# A nanobody on the strands of ribosomal protein bS6

The starting design was a nanobody of 114 residues that set all three of its CDR loops against the strands and adjoining loops of bS6, a protein of the bacterial small ribosomal subunit. Every structure and binding effect described here was predicted by computer, and none was measured.

Target sequence: MNKYEIMFIVKPDVEEDARNAIIENFKKVLTNTEGTVDNVNEWGLRDLAYEIKDYTKGYYVVLDTTTTPANIAEFERLSRINANMLRHLTLRRD

Starting nanobody: QVQLVESGGGLVQVGGSLRLSCVVSGSIYRILQIGWYRQAPGKRREMVADIMGSVYPYYAGSVKGRFTISRDNAKKTSYLQMNNVKPEDTGVYYCRLFQGGDYWGQGTQVTVSS

Computed backbone of the complex, before any changes:
């Protein structure tokens, strides 16, 4: 397993319950079979540096995770198709 | 505590090139999102470029094709490569870190001379 830092930005009009469900689902994906989510840091609603999909604000979440490349690939796939996601990025930590 | 220090500003001729650096110090692991802004005399500060990770560079229309933003995570440094500079590029250039908080450097002066 490797260590990763993940940042993703959720649309600002997504309600808190739906946003929490997104976060919980990603945690389940990142811990499938093995792996841990070592930290969840919600930076919250912020002004974007530039407009994305006609939004000027976004809800930032940063995850620290120790997980498999397979779990990262599934996270990436789900993030690309999630209509509530503005951006996501994954950086190898180790 | 996080500090940002810009450097590399100075006098540059129209059509010339200049490379700005922003060194991030303090209690962060690495740069996740960093941007460059500028302020000309008597004008509001404006976004010039922003980068999230290595995959989402973004440029203001006025600098697109001429400026390139990059970062070096090992050095916790962002660079702004300014090519084919124009008089309207004159101003104080600031870096901005979006990471847990909202942090700004003190700025570096760029002056484009004809």
């Amino acid at each position: 397993m490797n260590k990763y830092e993940i940042m993703f930005i959720v649309k600002p009009d997504v309600e808190e319950d739906a946003r929490n469900a997104i976060i919980e689902n990603f945690k389940k994906v990142l811990t499938n079979t093995e792996g841990t989510v070592d930290n969840v840091n919600e930076w919250g609603l912020r002004d974007l540096a530039y407009e994305i999909k006609d939004y000027t604000k976004g809800y930032y979440v940063v995850l620290d995770t120790t997980t498999t490349p397979a779990n990262i690939a599934e996270f990436e796939r789900l993030s690309r198709i999630n209509a509530n996601m503005l951006r996501h990025l994954t950086l190898r930590r180790d | 505590q996080v500090q940002l220090v810009e450097s590399g500003g100075g006098l540059v001729q129209v059509g010339g090139s200049l490379r700005l650096s922003c060194v991030v110090s303090g209690s962060i692991y690495r740069i996740l999102q960093i941007g460059w802004y500028r302020q000309a005399p008597g004008k509001r500060r404006e976004m010039v470029a922003d980068i999230m990770g290595s995959v989402y560079p973004y440029y203001a229309g006025s600098v697109k094709g001429r400026f390139t933003i990059s970062r070096d995570n090992a050095k916790k440094t962002s660079y702004l490569q300014m090519n084919n500079v124009k008089p309207e590029d004159t101003g104080v250039y600031y870096c901005r870190l979006f990471q847990g908080g909202d942090y700004w450097g003190q700025g570096t002066q760029v002056t484009v001379s004809s």

Residues are numbered sequentially along each chain, not by an antibody scheme. In CDR1, L32 lay against target E5, M7, W43 and V62, and Q33 hydrogen-bonded to target Y60. CDR2 covered the region of target Y50 and R87, while CDR3 reached target W43, R46 and A49.

## CDR1 and CDR3 around target W43

The first mutant, L32I, altered the leucine resting on target E5, M7, W43 and V62. It was predicted to bind worse and was dropped. Isoleucine reached target L91 but left W43 and V62, and binder Q33 lost its hydrogen bond. Branching closer to the backbone probably suited this patch less well.

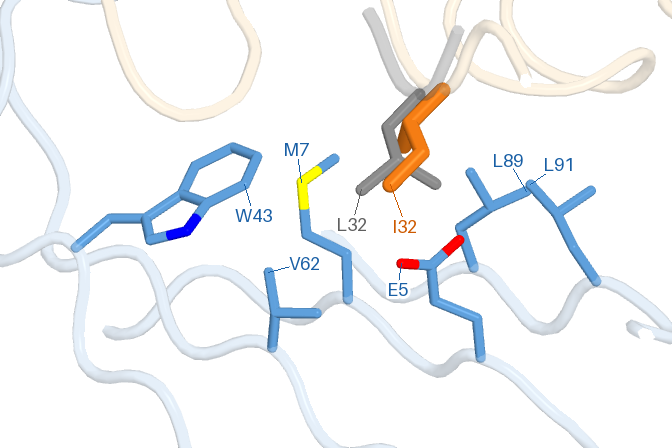
L32I beside target E5, M7, W43 and V62, with the old side chain gray, the new one orange and target residues blue. Throughout, dashed lines are the polar contacts of just the one model drawn; the discussion ignores those that don't recur across predictions.

The next mutant combined Q99Y and G101E. Binder Q99 had leaned on target W43, while G101 only grazed target R46. The pair came out ahead in the prediction and became the incumbent, the design on which further swaps were made. Y99 stayed on target W43 and added a hydrogen bond to target E5, whereas E101 found no lasting partner. Tyrosine's ring and hydroxyl offer a plausible explanation, although neither swap was tested alone.

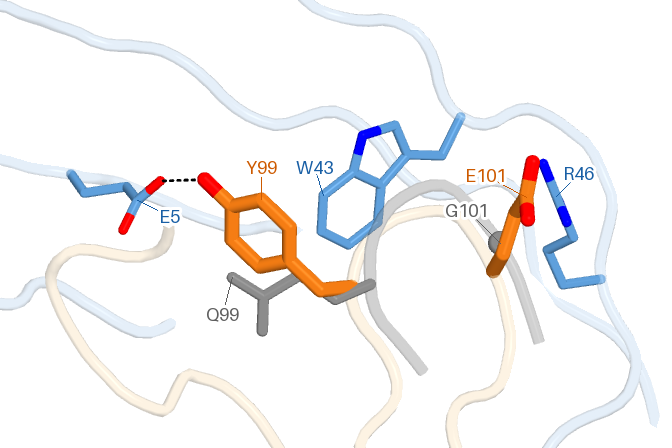
Q99Y and G101E with target E5, W43 and R46.

F98L replaced a ring that now touched target W43, R46 and Y60. Predicted binding was about the same, and the incumbent stayed. Leucine met the same residues. Binder Q33 regained its hydrogen bond and L32 and D50 added contacts, but Y99 lost its bond to target E5, so gains and losses may have cancelled.

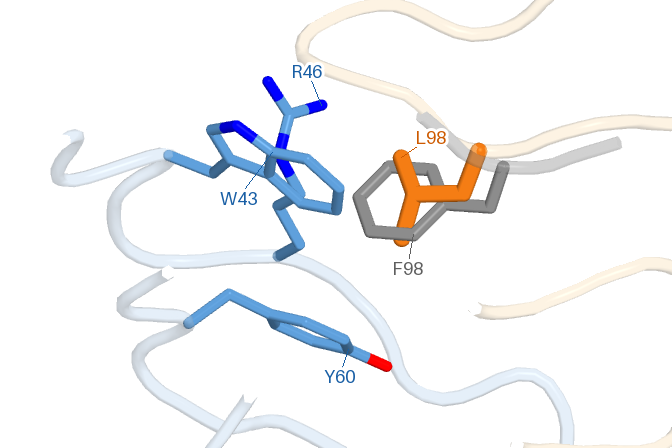
F98L among target W43, R46 and Y60.

## CDR2 at target Y50 and R87

Y56H and Y58F were made together. Binder Y56 had rested on target R87 and hydrogen-bonded to the backbone of target H88, while binder Y58 lay against target Y50. The modelled interface deteriorated sharply, and both swaps were discarded. F58 kept its neighbour, but H56 held no steady contact. The shorter histidine may have been unable to span the gap, though the change at position 58 could also have contributed.

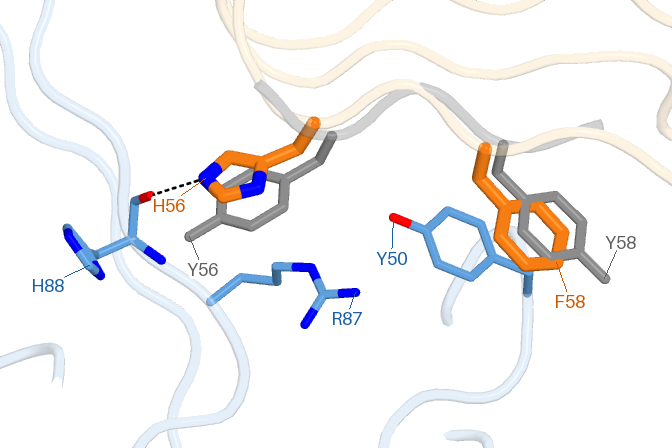
Y56H and Y58F with target Y50, R87 and H88.

Y58W enlarged the ring lying against target Y50. The calculation disfavored it, so tyrosine remained. Tryptophan still touched target Y50, and the contacts did not explain the loss.

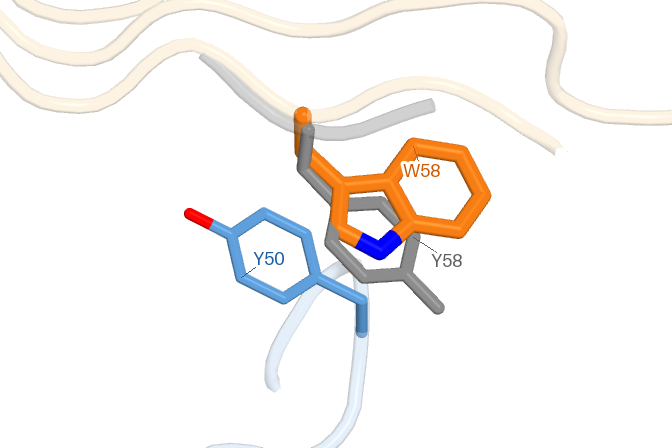
Y58W next to target Y50.

Y58N exchanged that same partner of target Y50 for a small amide. This mutant was expected to be a weaker binder and was set aside. The contact survived and binder Q33 recovered its hydrogen bond, which suggests that merely touching target Y50 was no substitute for tyrosine's particular fit.

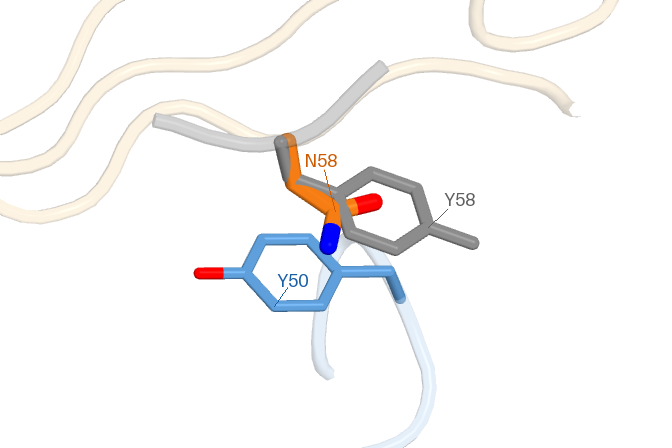
Y58N next to target Y50.

## The aromatic side chains of CDR3

Y99G removed the side chain that linked target W43 and E5. It came out far behind in the prediction and was rejected. The nanobody could no longer be placed reliably on the target, so no new contacts could be read. Y99 may have been an anchor, though glycine could also have loosened the loop.

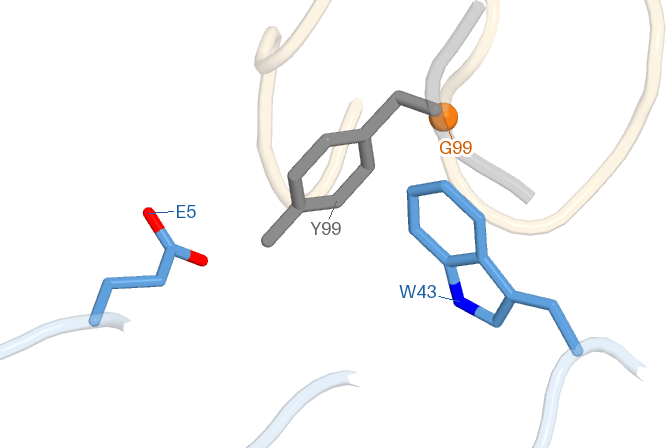
Y99G with target E5 and W43.

F98Y added a hydroxyl to the ring among target W43, R46 and Y60. The calculation showed no clear preference, and phenylalanine was retained. Tyrosine kept those neighbours, while binder D102 gained a salt bridge to target R46 and binder Q33 and D50 regained contacts. These additions brought no evident predicted benefit.

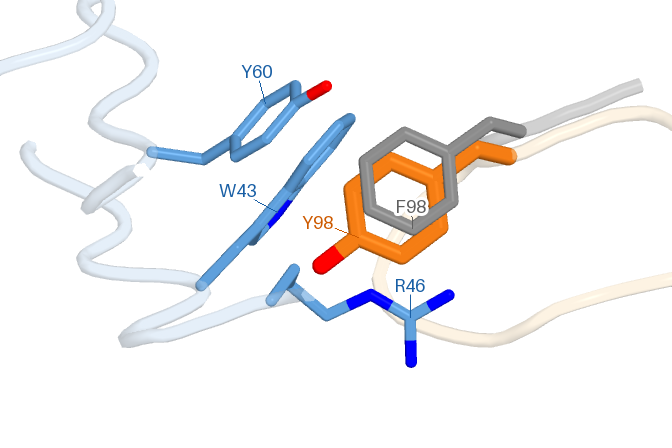
F98Y among target W43, R46 and Y60.

## Along the target's C-terminal stretch

Y29A cut away a ring that rested on target R93. Predicted binding hardly moved, and the incumbent stood. Alanine made no stable contact, so the ring had apparently contributed little.

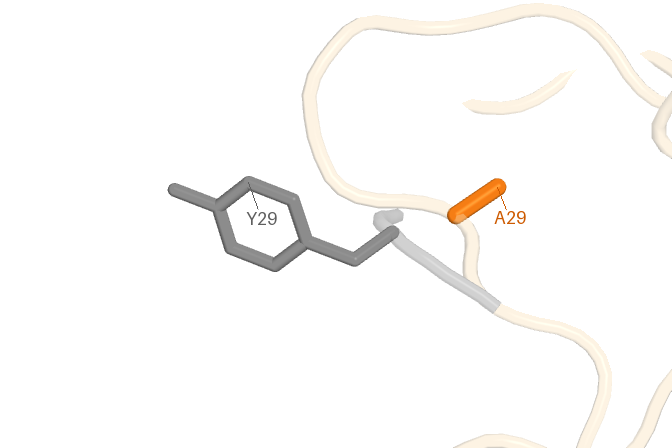
Y29A, with the old binder laid onto the new pose and no target residue near enough to draw.

R30S shortened an arginine that hydrogen-bonded to the backbone of target R92. The modelled interface improved, making this mutant the incumbent. Serine bonded to target E5 instead, binder Y99 settled against that same glutamate, and binder Q33 again bonded to target Y60. A small hydroxyl side chain probably helped organize the polar contacts around target E5.

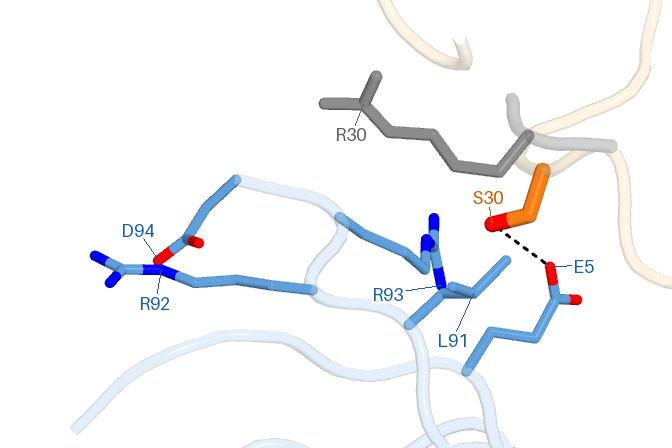
R30S with target E5 and the stretch from L91 to D94.

G53Y put a large ring on a glycine that only brushed target L89 and L91. The mutant was predicted to bind much worse and was not kept. Tyrosine reached target L91, but binder L32, M47 and M52 lost their contacts with target V62, A49 and Y50, respectively. The added bulk may have pushed neighbouring parts of the interface apart.

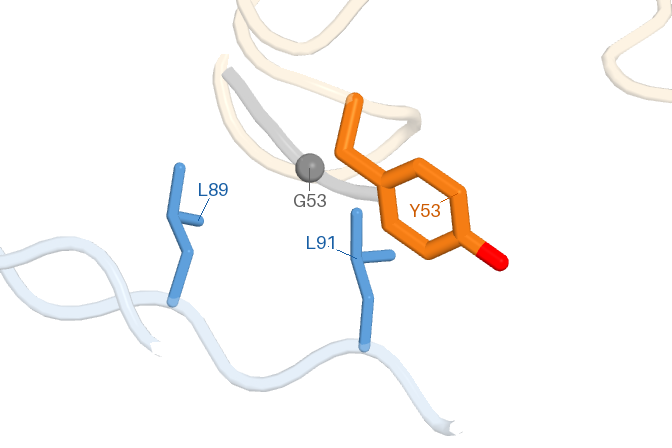
G53Y beside target L89 and L91.

## The central patch and its borders

F98L was tried again, now alongside S30, with the phenylalanine still against target W43, R46 and Y60. This time it was favored by the calculation and became the incumbent. Leucine kept those contacts and binder L32 gained target W43, although binder M47 left target A49 and Y50. Unlike before, binder Y99 kept its hydrogen bond to target E5, perhaps because binder S30 supported that arrangement.

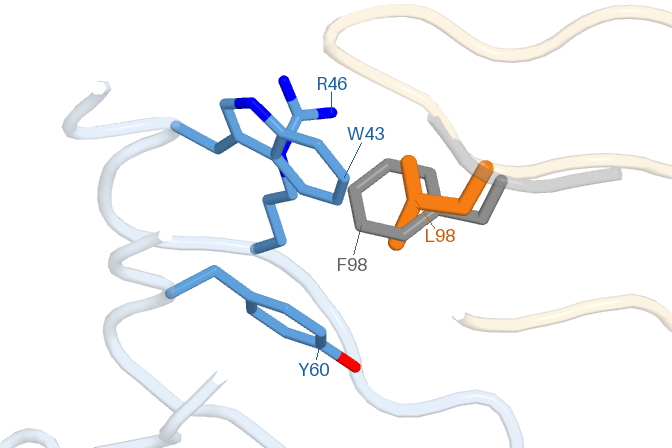
F98L with target W43, R46 and Y60.

L32F enlarged the leucine seated on target E5, M7, W43, V62 and L91. It fell behind in the prediction, and leucine stayed. The ring picked up target I6 and L89 but left W43. Binder Y56 also lost its bond to the target backbone, and framework R71 lost target L91, suggesting that the ring shifted the nanobody's seating.

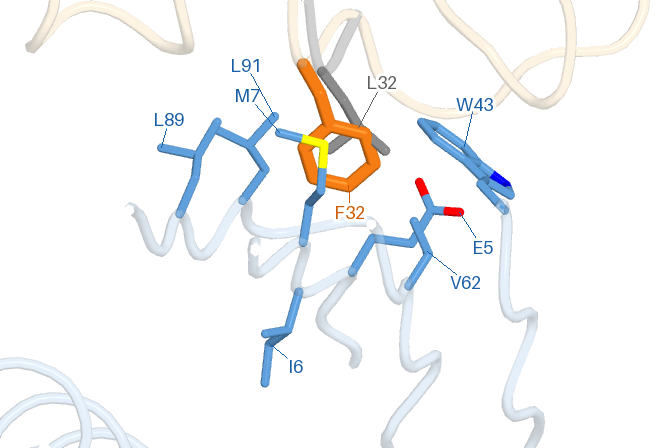
L32F amid target E5, I6, M7, W43, V62, L89 and L91.

Y58E put an acid in place of the ring against target Y50. Weaker binding was predicted, and the swap was dropped. Glutamate still touched target Y50, as binder M47 now did too. With larger, smaller and charged replacements all disfavored, tyrosine's size and shape seemed to matter.

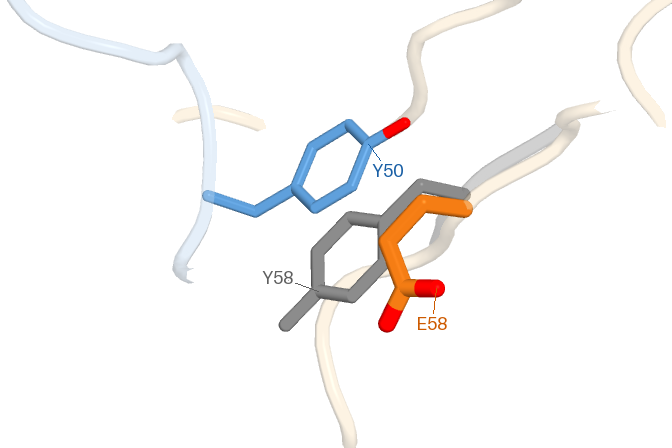
Y58E next to target Y50.

L32Y and M52V together altered the leucine on the patch around target M7 and the methionine touching target I9, Y50 and R87. The mutant was expected to be a far weaker binder and was discarded. Y32 merely skimmed target W43, and V52 lay on target M7 and L89. Binder I31 gained contacts, but binder S30 and Y56 each lost a hydrogen bond. The loops appeared to have rearranged, and the effect could not be assigned to either swap alone.

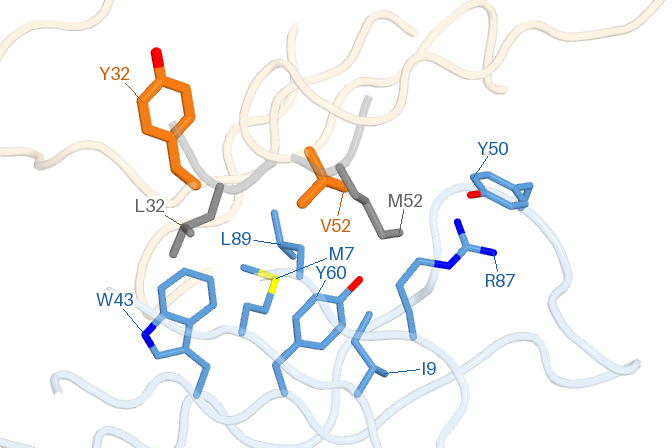
L32Y and M52V with target M7, I9, W43, Y50, R87 and L89.

Q33E introduced a charge at the glutamine bonded to target Y60. It drew level in the prediction, leaving the incumbent in place. Glutamate kept the bond, plausibly because either side chain can accept one from a tyrosine hydroxyl.

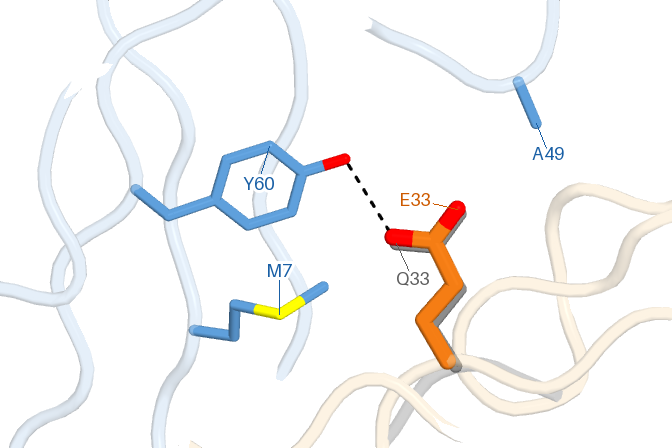
Q33E with target M7, A49 and Y60.

## The interface as a whole

The best design carried R30S, F98L, Q99Y and G101E. It was predicted to bind far better than the starting nanobody, and its interface was modelled with confidence.

Final nanobody: QVQLVESGGGLVQVGGSLRLSCVVSGSIYSILQIGWYRQAPGKRREMVADIMGSVYPYYAGSVKGRFTISRDNAKKTSYLQMNNVKPEDTGVYYCRLLYGEDYWGQGTQVTVSS

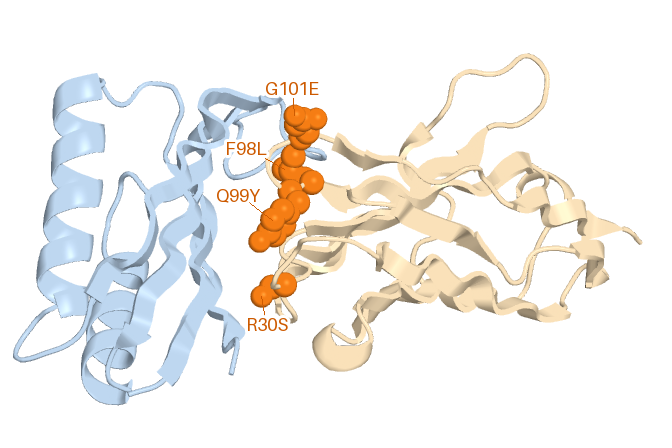
The final complex, with the target pale blue, the binder pale orange and side chains that differ from the start as orange spheres.

The predictions favored leucine at binder position 32, on the largely hydrophobic patch of target M7, W43, V62 and L91. Beside it, they favored hydrogen-bond donors for target E5: a small serine at 30, and a tyrosine at 99 that also covered target W43. Leucine at 98 was preferred only once S30 was present. In CDR2, the favored design kept M52 and Y58 against target Y50, and Y56 long enough to reach the backbone of target H88.

Binder position 29 tolerated alanine, and position 33 took either glutamine or glutamate. The calculations argued against rings or early branching at 32, a bulky ring at 53, replacing the CDR2 tyrosines, and stripping the side chain from 99.